Side-chain swaps in a nanobody directed at flavin mononucleotide-binding protein

The target is flavin mononucleotide-binding protein: MIRDLNKKECLKMLSENYIGHLAYVYNNSPFVIPITYYYDQKNITVIGYSGEGHKTKALRLNNAIALEVCEIQSINNWQSILIQGTFHELDGATAKYQLHQFSLGVKKLVSKKEDKDLNFINEFSGKVNFEAVPIVYILKIEEITGKIRKPI

The starting nanobody, numbered sequentially along its chain, is: QVQLVESGGGLVQAGGSLRLSCAASGFDISYHGMGWYRQAPGKEREFVAAISSSGGRTYYADSVKGRFTISRDNAKNTVYLQMNSLKPEDTAVYYCAVTIWNRSSGEVWYLYWGQGTQVTVSS

Backbone model:
């Protein structure tokens, strides 16, 4: 049985996960990569972090994105959401604030689900790297759809 | 802290006009679809109008199409609803909302909404 997810189910998927696949375009070619994200529902913000590279170069030229988030147990037992929207780079105090929210939110979710130490997240929230500046960004959500497949 | 504050409601005679405003604070509306919902006494909250983040797309309930116009001013972080040719049936509390579009259902979903402003249309 396959059906569409409703609003509550889509937002639950978005809020409870922290890994998704980000799609972007460069030179009319699509690219898809995994990212770590955090949905801050209080501030209605999807936050990400990246180093400089192909993704950030491409997104500065064309900020259209899709983000896929899924939970897969088996071939007939899964659910996924697709978000379409735009990428927006942050700077200054706004970037620092959002990076802090990202690190706290992801740490809480990962600790609950994976029971792992995320020292690399703490480094971004508590340290300044003078040789590299992290790129903090948000994803504006314009559209969301979702599907679920359950065994009958 | 996210806030949506509606204003511009009041009492108006049938056939008249009102302009509602929604001032947002704690977030930048330019990143979001925005919309209006209304709730008449004893009735369920119903969709009225929505506008995309860029302003390039607008959506209206059949009951208000041709009479109401939604607009946005992202520089002022504000959304408007121009209501013309008002009818007694338009009497309700009007709520501003942050919205998202669901392509599968063709529905506009709300993520957050304000406190509301009363509109009363007398016959």
């Amino acid at each position: 049985m396959i059906r569409d997810l409703n609003k509550k189910e889509c937002l639950k998927m978005l809020s409870e996960n922290y890994i998704g696949h980000l799609a972007y375009v460069y030179n009319n070619s699509p690219f898809v990569i995994p990212i770590t994200y955090y949905y801050d529902q209080k501030n209605i913000t999807v936050i990400g972090y990246s180093g400089e590279g192909h993704k950030t170069k491409a997104l500065r030229l064309n900020n259209a994105i899709a983000l896929e988030v899924c939970e897969i147990q088996s071939i007939n037992n899964w659910q996924s959401i697709l978000i379409q929207g735009t990428f927006h780079e942050l700077d200054g105090a706004t970037a620092k604030y959002q990076l802090h929210q990202f690190s706290l939110g992801v740490k809480k979710l990962v600790s609950k689900k994976e029971d792992k130490d995320l020292n690399f997240i703490n480094e971004f929230s508590g340290k300044v790297n003078f040789e590299a500046v992290p790129i903090v960004y948000i994803l504006k959500i314009e559209e969301i759809t979702g599907k679920i497949r359950k065994p009958i | 802290q996210v806030q949506l504050v509606e204003s511009g409601g009041g009492l108006v005679q049938a056939g008249g006009s009102l302009r509602l405003s929604c001032a947002a604070s704690g977030f930048d509306i330019s990143y979001h679809g925005m919309g209006w919902y209304r709730q008449a006494p004893g009735k369920e909250r119903e969709f009225v109008a929505a506008i995309s983040s860029s302003g390039g797309r607008t959506y209206y309930a059949d009951s208000v199409k041709g009479r109401f116009t939604i607009s946005r001013d992202n520089a002022k972080n504000t959304v408007y609803l121009q209501m013309n040719s008002l009818k007694p049936e338009d009497t309700a509390v009007y709520y501003c909302a942050v919205t998202i579009w669901n392509r599968s259902s063709g529905e506009v979903w709300y993520l957050y909404w304000g406190q509301g402003t009363q509109v009363t249309v007398s016959s």

All structures and binding effects described here come from computation rather than experiment.

The first design makes the swap S30G in the nanobody's CDR1, and predicted affinity is essentially unchanged. Ser30 forms a backbone hydrogen bond to the target's Lys140, whereas glycine only grazes that residue, so the bond seems to contribute little. The starting nanobody remains the running best.

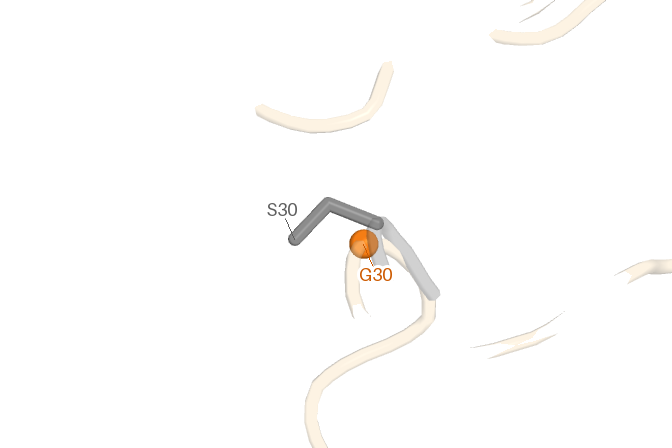
The S30G site, with no target residue near enough to draw; close-ups show old side chains in gray, new ones in orange and target residues in blue. In every panel, a dashed line is a polar contact in that particular model; some don't hold up in repeat predictions, and the text doesn't count them.

Combining Y31D, S53D and Y110Q brings a large predicted loss. Tyr31 lies against the target's His88, Ile138 and Lys140, Ser53 in CDR2 hydrogen-bonds to target Lys140 and Glu142, and the backbone of Tyr110 in CDR3 bonds to target Lys7. The variant cannot be placed reliably. Losing an aromatic surface and setting an acid beside Glu142 are both plausible causes.

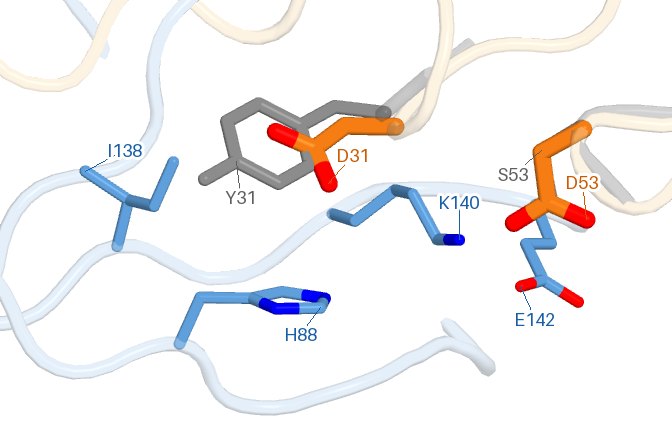
Y31D and S53D, laid onto the earlier pose, with target His88, Ile138, Lys140 and Glu142.

With N102H in CDR3, predicted affinity falls. Asn102 hydrogen-bonds to the backbone of Ile144, in a target strand. The variant's binding mode is uncertain, but the bulkier histidine ring probably cannot reproduce the small amide's geometry.

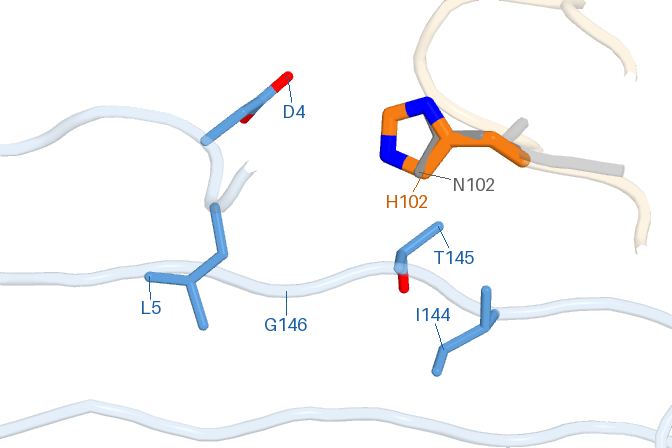
N102H beside target Asp4, Leu5, Ile144 and Thr145.

The neighboring swap R103Y also has a negative predicted effect. Arg103 makes a hydrogen bond to the target's Gln84 and a salt bridge with its Glu143. No dependable complex emerges with tyrosine, whose lack of positive charge may explain the loss.

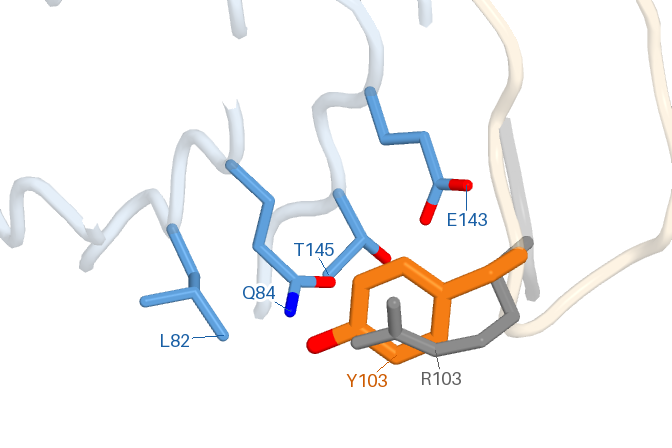
R103Y with target Leu82, Gln84, Glu143 and Thr145.

A design carrying W101R, W109D and Y110E sees predicted affinity fall steeply. Trp101 pairs backbone to backbone with target Glu142 and Ile144 and rests on Glu143, while Trp109 covers target Asn6, Lys7, Cys10 and Ile144. The new contacts are unresolved. Replacing three CDR3 aromatics with charged residues probably sacrifices packing and makes burial costly.

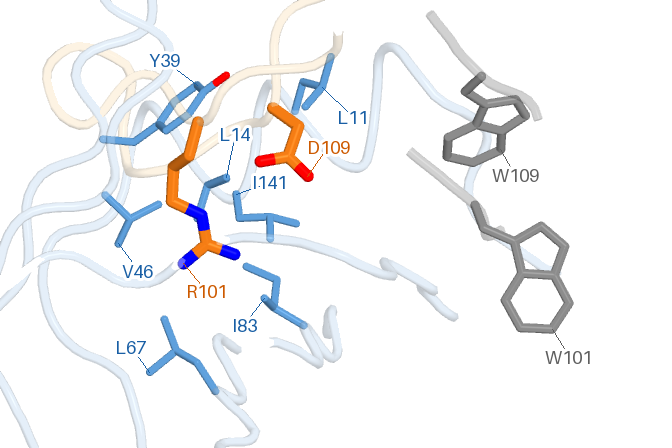
W109D and W101R, laid onto the earlier pose, with target residues including Leu11, Leu14, Tyr39 and Ile141.

Together, S53Y, S104N and Y110F give a predicted loss. Ser104 in CDR3 only brushes target Asp4 and Thr145, and phenylalanine could in principle keep Tyr110's backbone bond. Crowding where Ser53 meets target Lys140 and Glu142 is therefore a reasonable suspicion, though the swaps are not separated and the variant has no trustworthy placement.

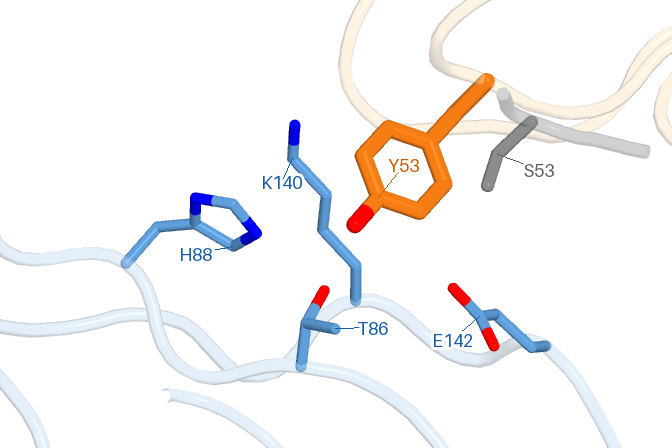
S53Y near target Thr86, His88, Lys140 and Glu142.

For S53N, R103N and W109M, the predicted effect is strongly negative. Asparagine cannot retain Arg103's salt bridge with target Glu143, and methionine offers less surface than Trp109 to target Lys7 and Cys10. Either may matter, as may disturbed hydrogen bonds at position 53, but the modelled complex is too uncertain to tell.

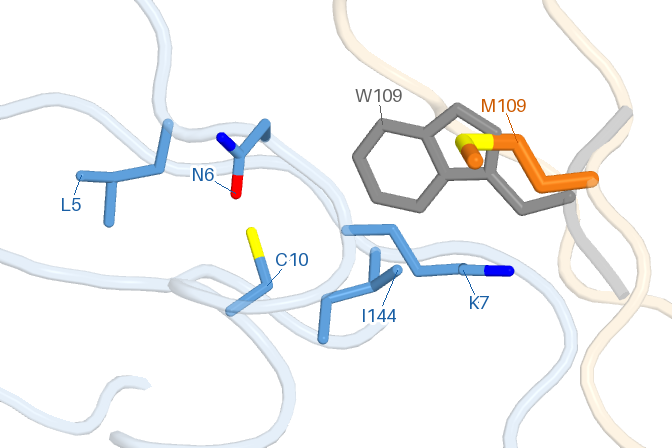
W109M, laid onto the earlier pose, with target Asn6, Lys7, Cys10 and Ile144.

The CDR3 swap L111I produces a predicted loss. Leu111 touches Leu11 in a target helix, and the isoleucine variant finds no convincing pose. Since both side chains are hydrophobic and equal in size, branching nearer the backbone may be what disturbs the loop.

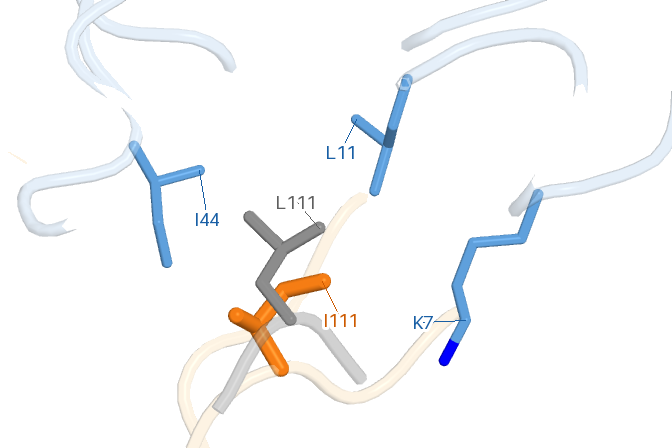
L111I with target Lys7, Leu11 and Ile44.

When S53R, V98T and S104T are introduced, predicted affinity falls sharply. Arginine puts a long, charged side chain where Ser53 fits against target Lys140, and threonine adds polarity where Val98 meets target Ile44. Both could be unfavorable, although the new contacts are unknown and no swap can be singled out.

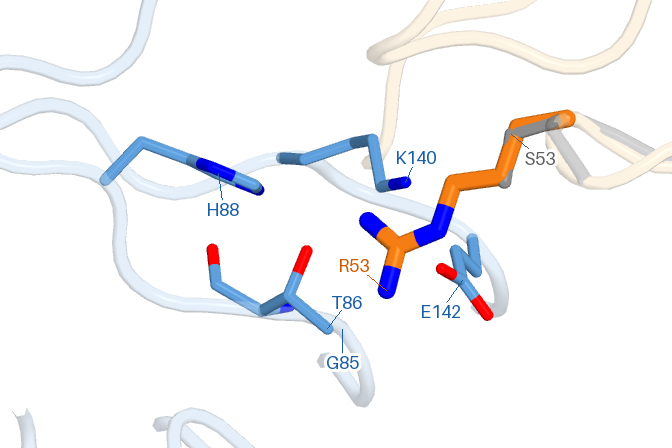
S53R, laid onto the earlier pose, near target Thr86, His88, Lys140 and Glu142.

The design with S53T, I100E and Y110K shows a large predicted loss. Ile100 in CDR3 nestles against target Ile141, Glu143 and Ile144. The variant's arrangement is unclear, but glutamate would seem ill suited to two hydrophobic neighbors and another acid. The accompanying swaps may also contribute.

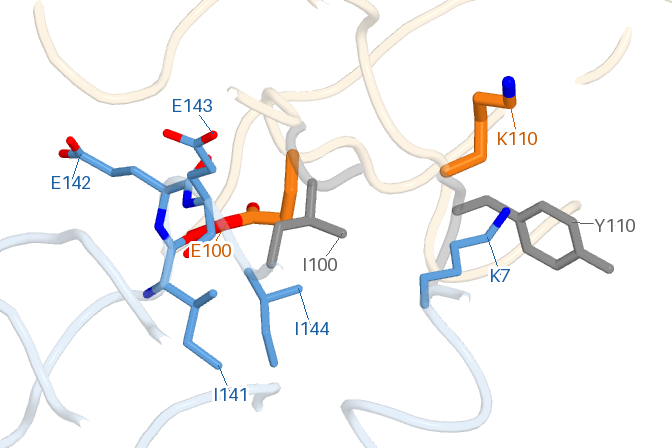
I100E and Y110K with target Lys7 and Ile141 through Ile144.

On its own, I100R has a strongly negative predicted effect. Although arginine might pair with target Glu143, no credible complex results. The isoleucine's compact, nonpolar fit against the strand apparently matters more than complementary charge.

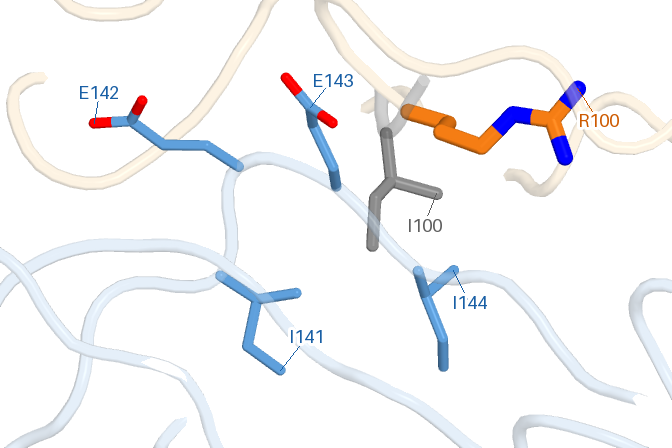
I100R, laid onto the earlier pose, beside target Ile141 through Ile144.

In CDR1, Y31W leaves predicted affinity about level. Tryptophan keeps the contacts with target Ile138 and Lys140 and trades His88 for Leu90, while the binder's Ser53 stops packing against Lys140. Either aromatic seems to serve, and the starting nanobody stays the running best.

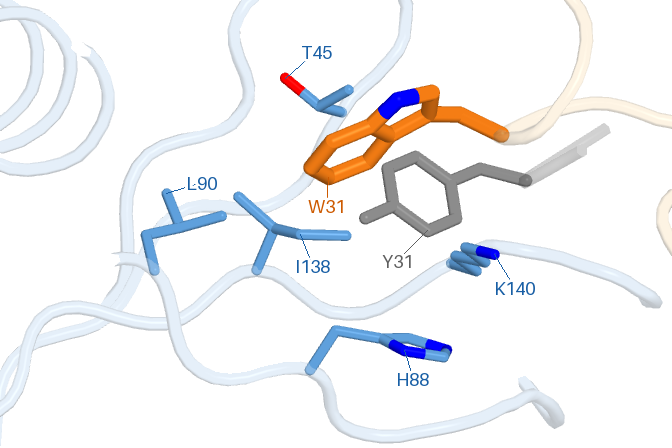
Y31W among target His88, Leu90, Ile138 and Lys140.

The swap G33P, also in CDR1, yields a large predicted gain. Gly33 has no lasting target contact, whereas proline sits against target Ile141 and Glu142. The binder's Ser53 gains a backbone hydrogen bond to Glu142 while losing its packing against target Lys140. Proline probably fills a gap and may also stiffen the loop. This design becomes the running best.

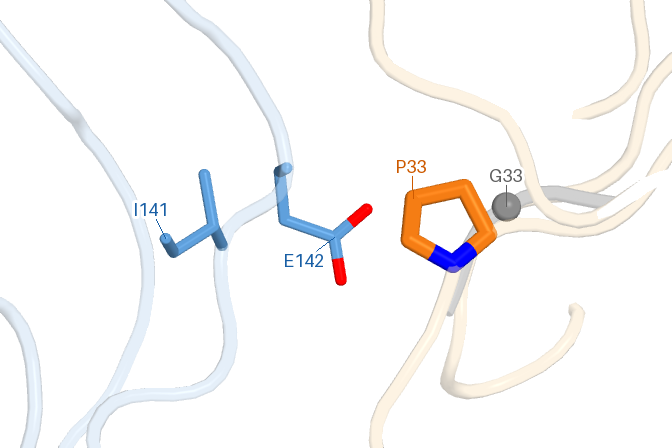
G33P beside target Ile141 and Glu142.

Adding I100R, W101F and Y110D to the Pro33 design causes a large predicted loss. These swaps alter two residues lying along the target's Ile141 to Ile144 strand and one bonded to its Lys7, leaving no reliable pose. I100R, already damaging alone, could be explanation enough.

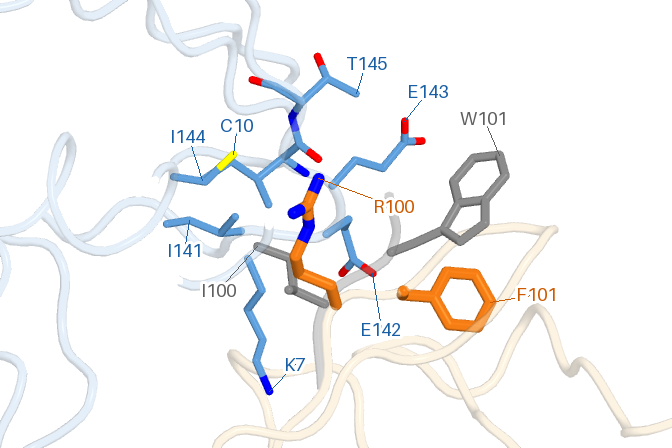
I100R and W101F, laid onto the earlier pose, with target Lys7, Cys10 and Ile141 through Thr145.

With S52K, I100Y and Y110L, predicted affinity falls far below the running best. Ser52 in CDR2 only skims target Glu142, while Ile100 fits against the strand. Lysine and tyrosine might both be too large there, but the variant's contacts are undetermined and a role for Y110L cannot be excluded.

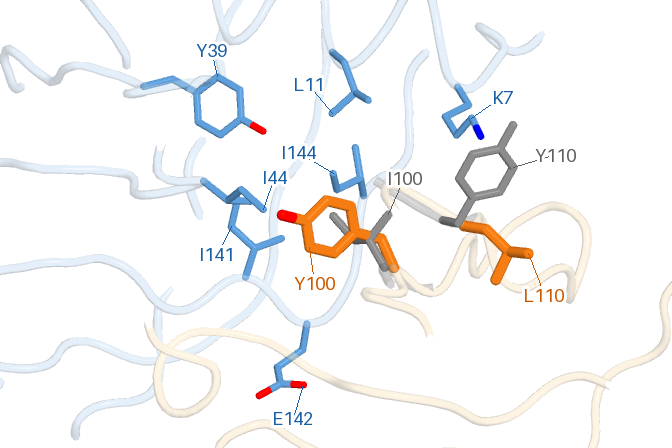
I100Y and Y110L with target residues including Lys7, Leu11, Ile44, Ile141 and Ile144.

The CDR3 swaps T99V, E107T and V108A make predicted affinity rise. None of these positions touches the target consistently before or after, and the binder's Val98 and Leu111 lose their respective contacts with target Ile44 and Leu11. The contacts do not explain the gain, though a change in loop conformation is possible. All three swaps join G33P in the running best.

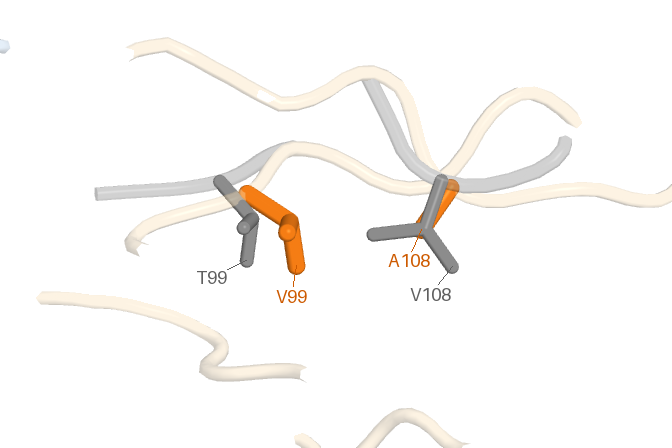
T99V and V108A, with no target residue near enough to draw.

The best design overall carries G33P, T99V, E107T and V108A, with a large predicted gain over the start and a confidently modelled interface. Its sequence is: QVQLVESGGGLVQAGGSLRLSCAASGFDISYHPMGWYRQAPGKEREFVAAISSSGGRTYYADSVKGRFTISRDNAKNTVYLQMNSLKPEDTAVYYCAVVIWNRSSGTAWYLYWGQGTQVTVSS

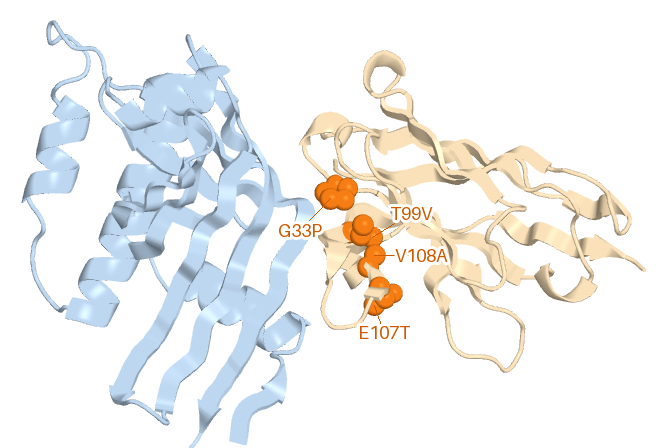
The whole final complex, with the target in pale blue, the binder in pale orange and side chains that differ from the start as orange spheres.

The predictions favor a binder that grips the target strand from Ile141 to Ile144. In CDR3, this means compact, hydrophobic Ile100, backbone pairing through Trp101, the small amide of Asn102, and positively charged Arg103 reaching target Gln84 and Glu143. Pro33, the only swap to give a predicted gain alone, rests on target Glu142. From CDR2, small, polar Ser53 hydrogen-bonds to the same glutamate, and Arg57 forms another salt bridge with Glu143.

Around this core, the favored design uses aromatic and nonpolar surfaces: Tyr31, for which tryptophan is tolerated, against target Ile138 and Lys140, Trp109 against target Lys7 and Cys10, and His32, Leu111 and Tyr112 around target Ile44. The predictions argue against arginine at binder position 100, histidine at 102, tyrosine at 103 and isoleucine at 111. They also favor retaining Ser53, Trp101, Trp109 and Tyr110, though less certainly, since these are replaced only in combination with other swaps.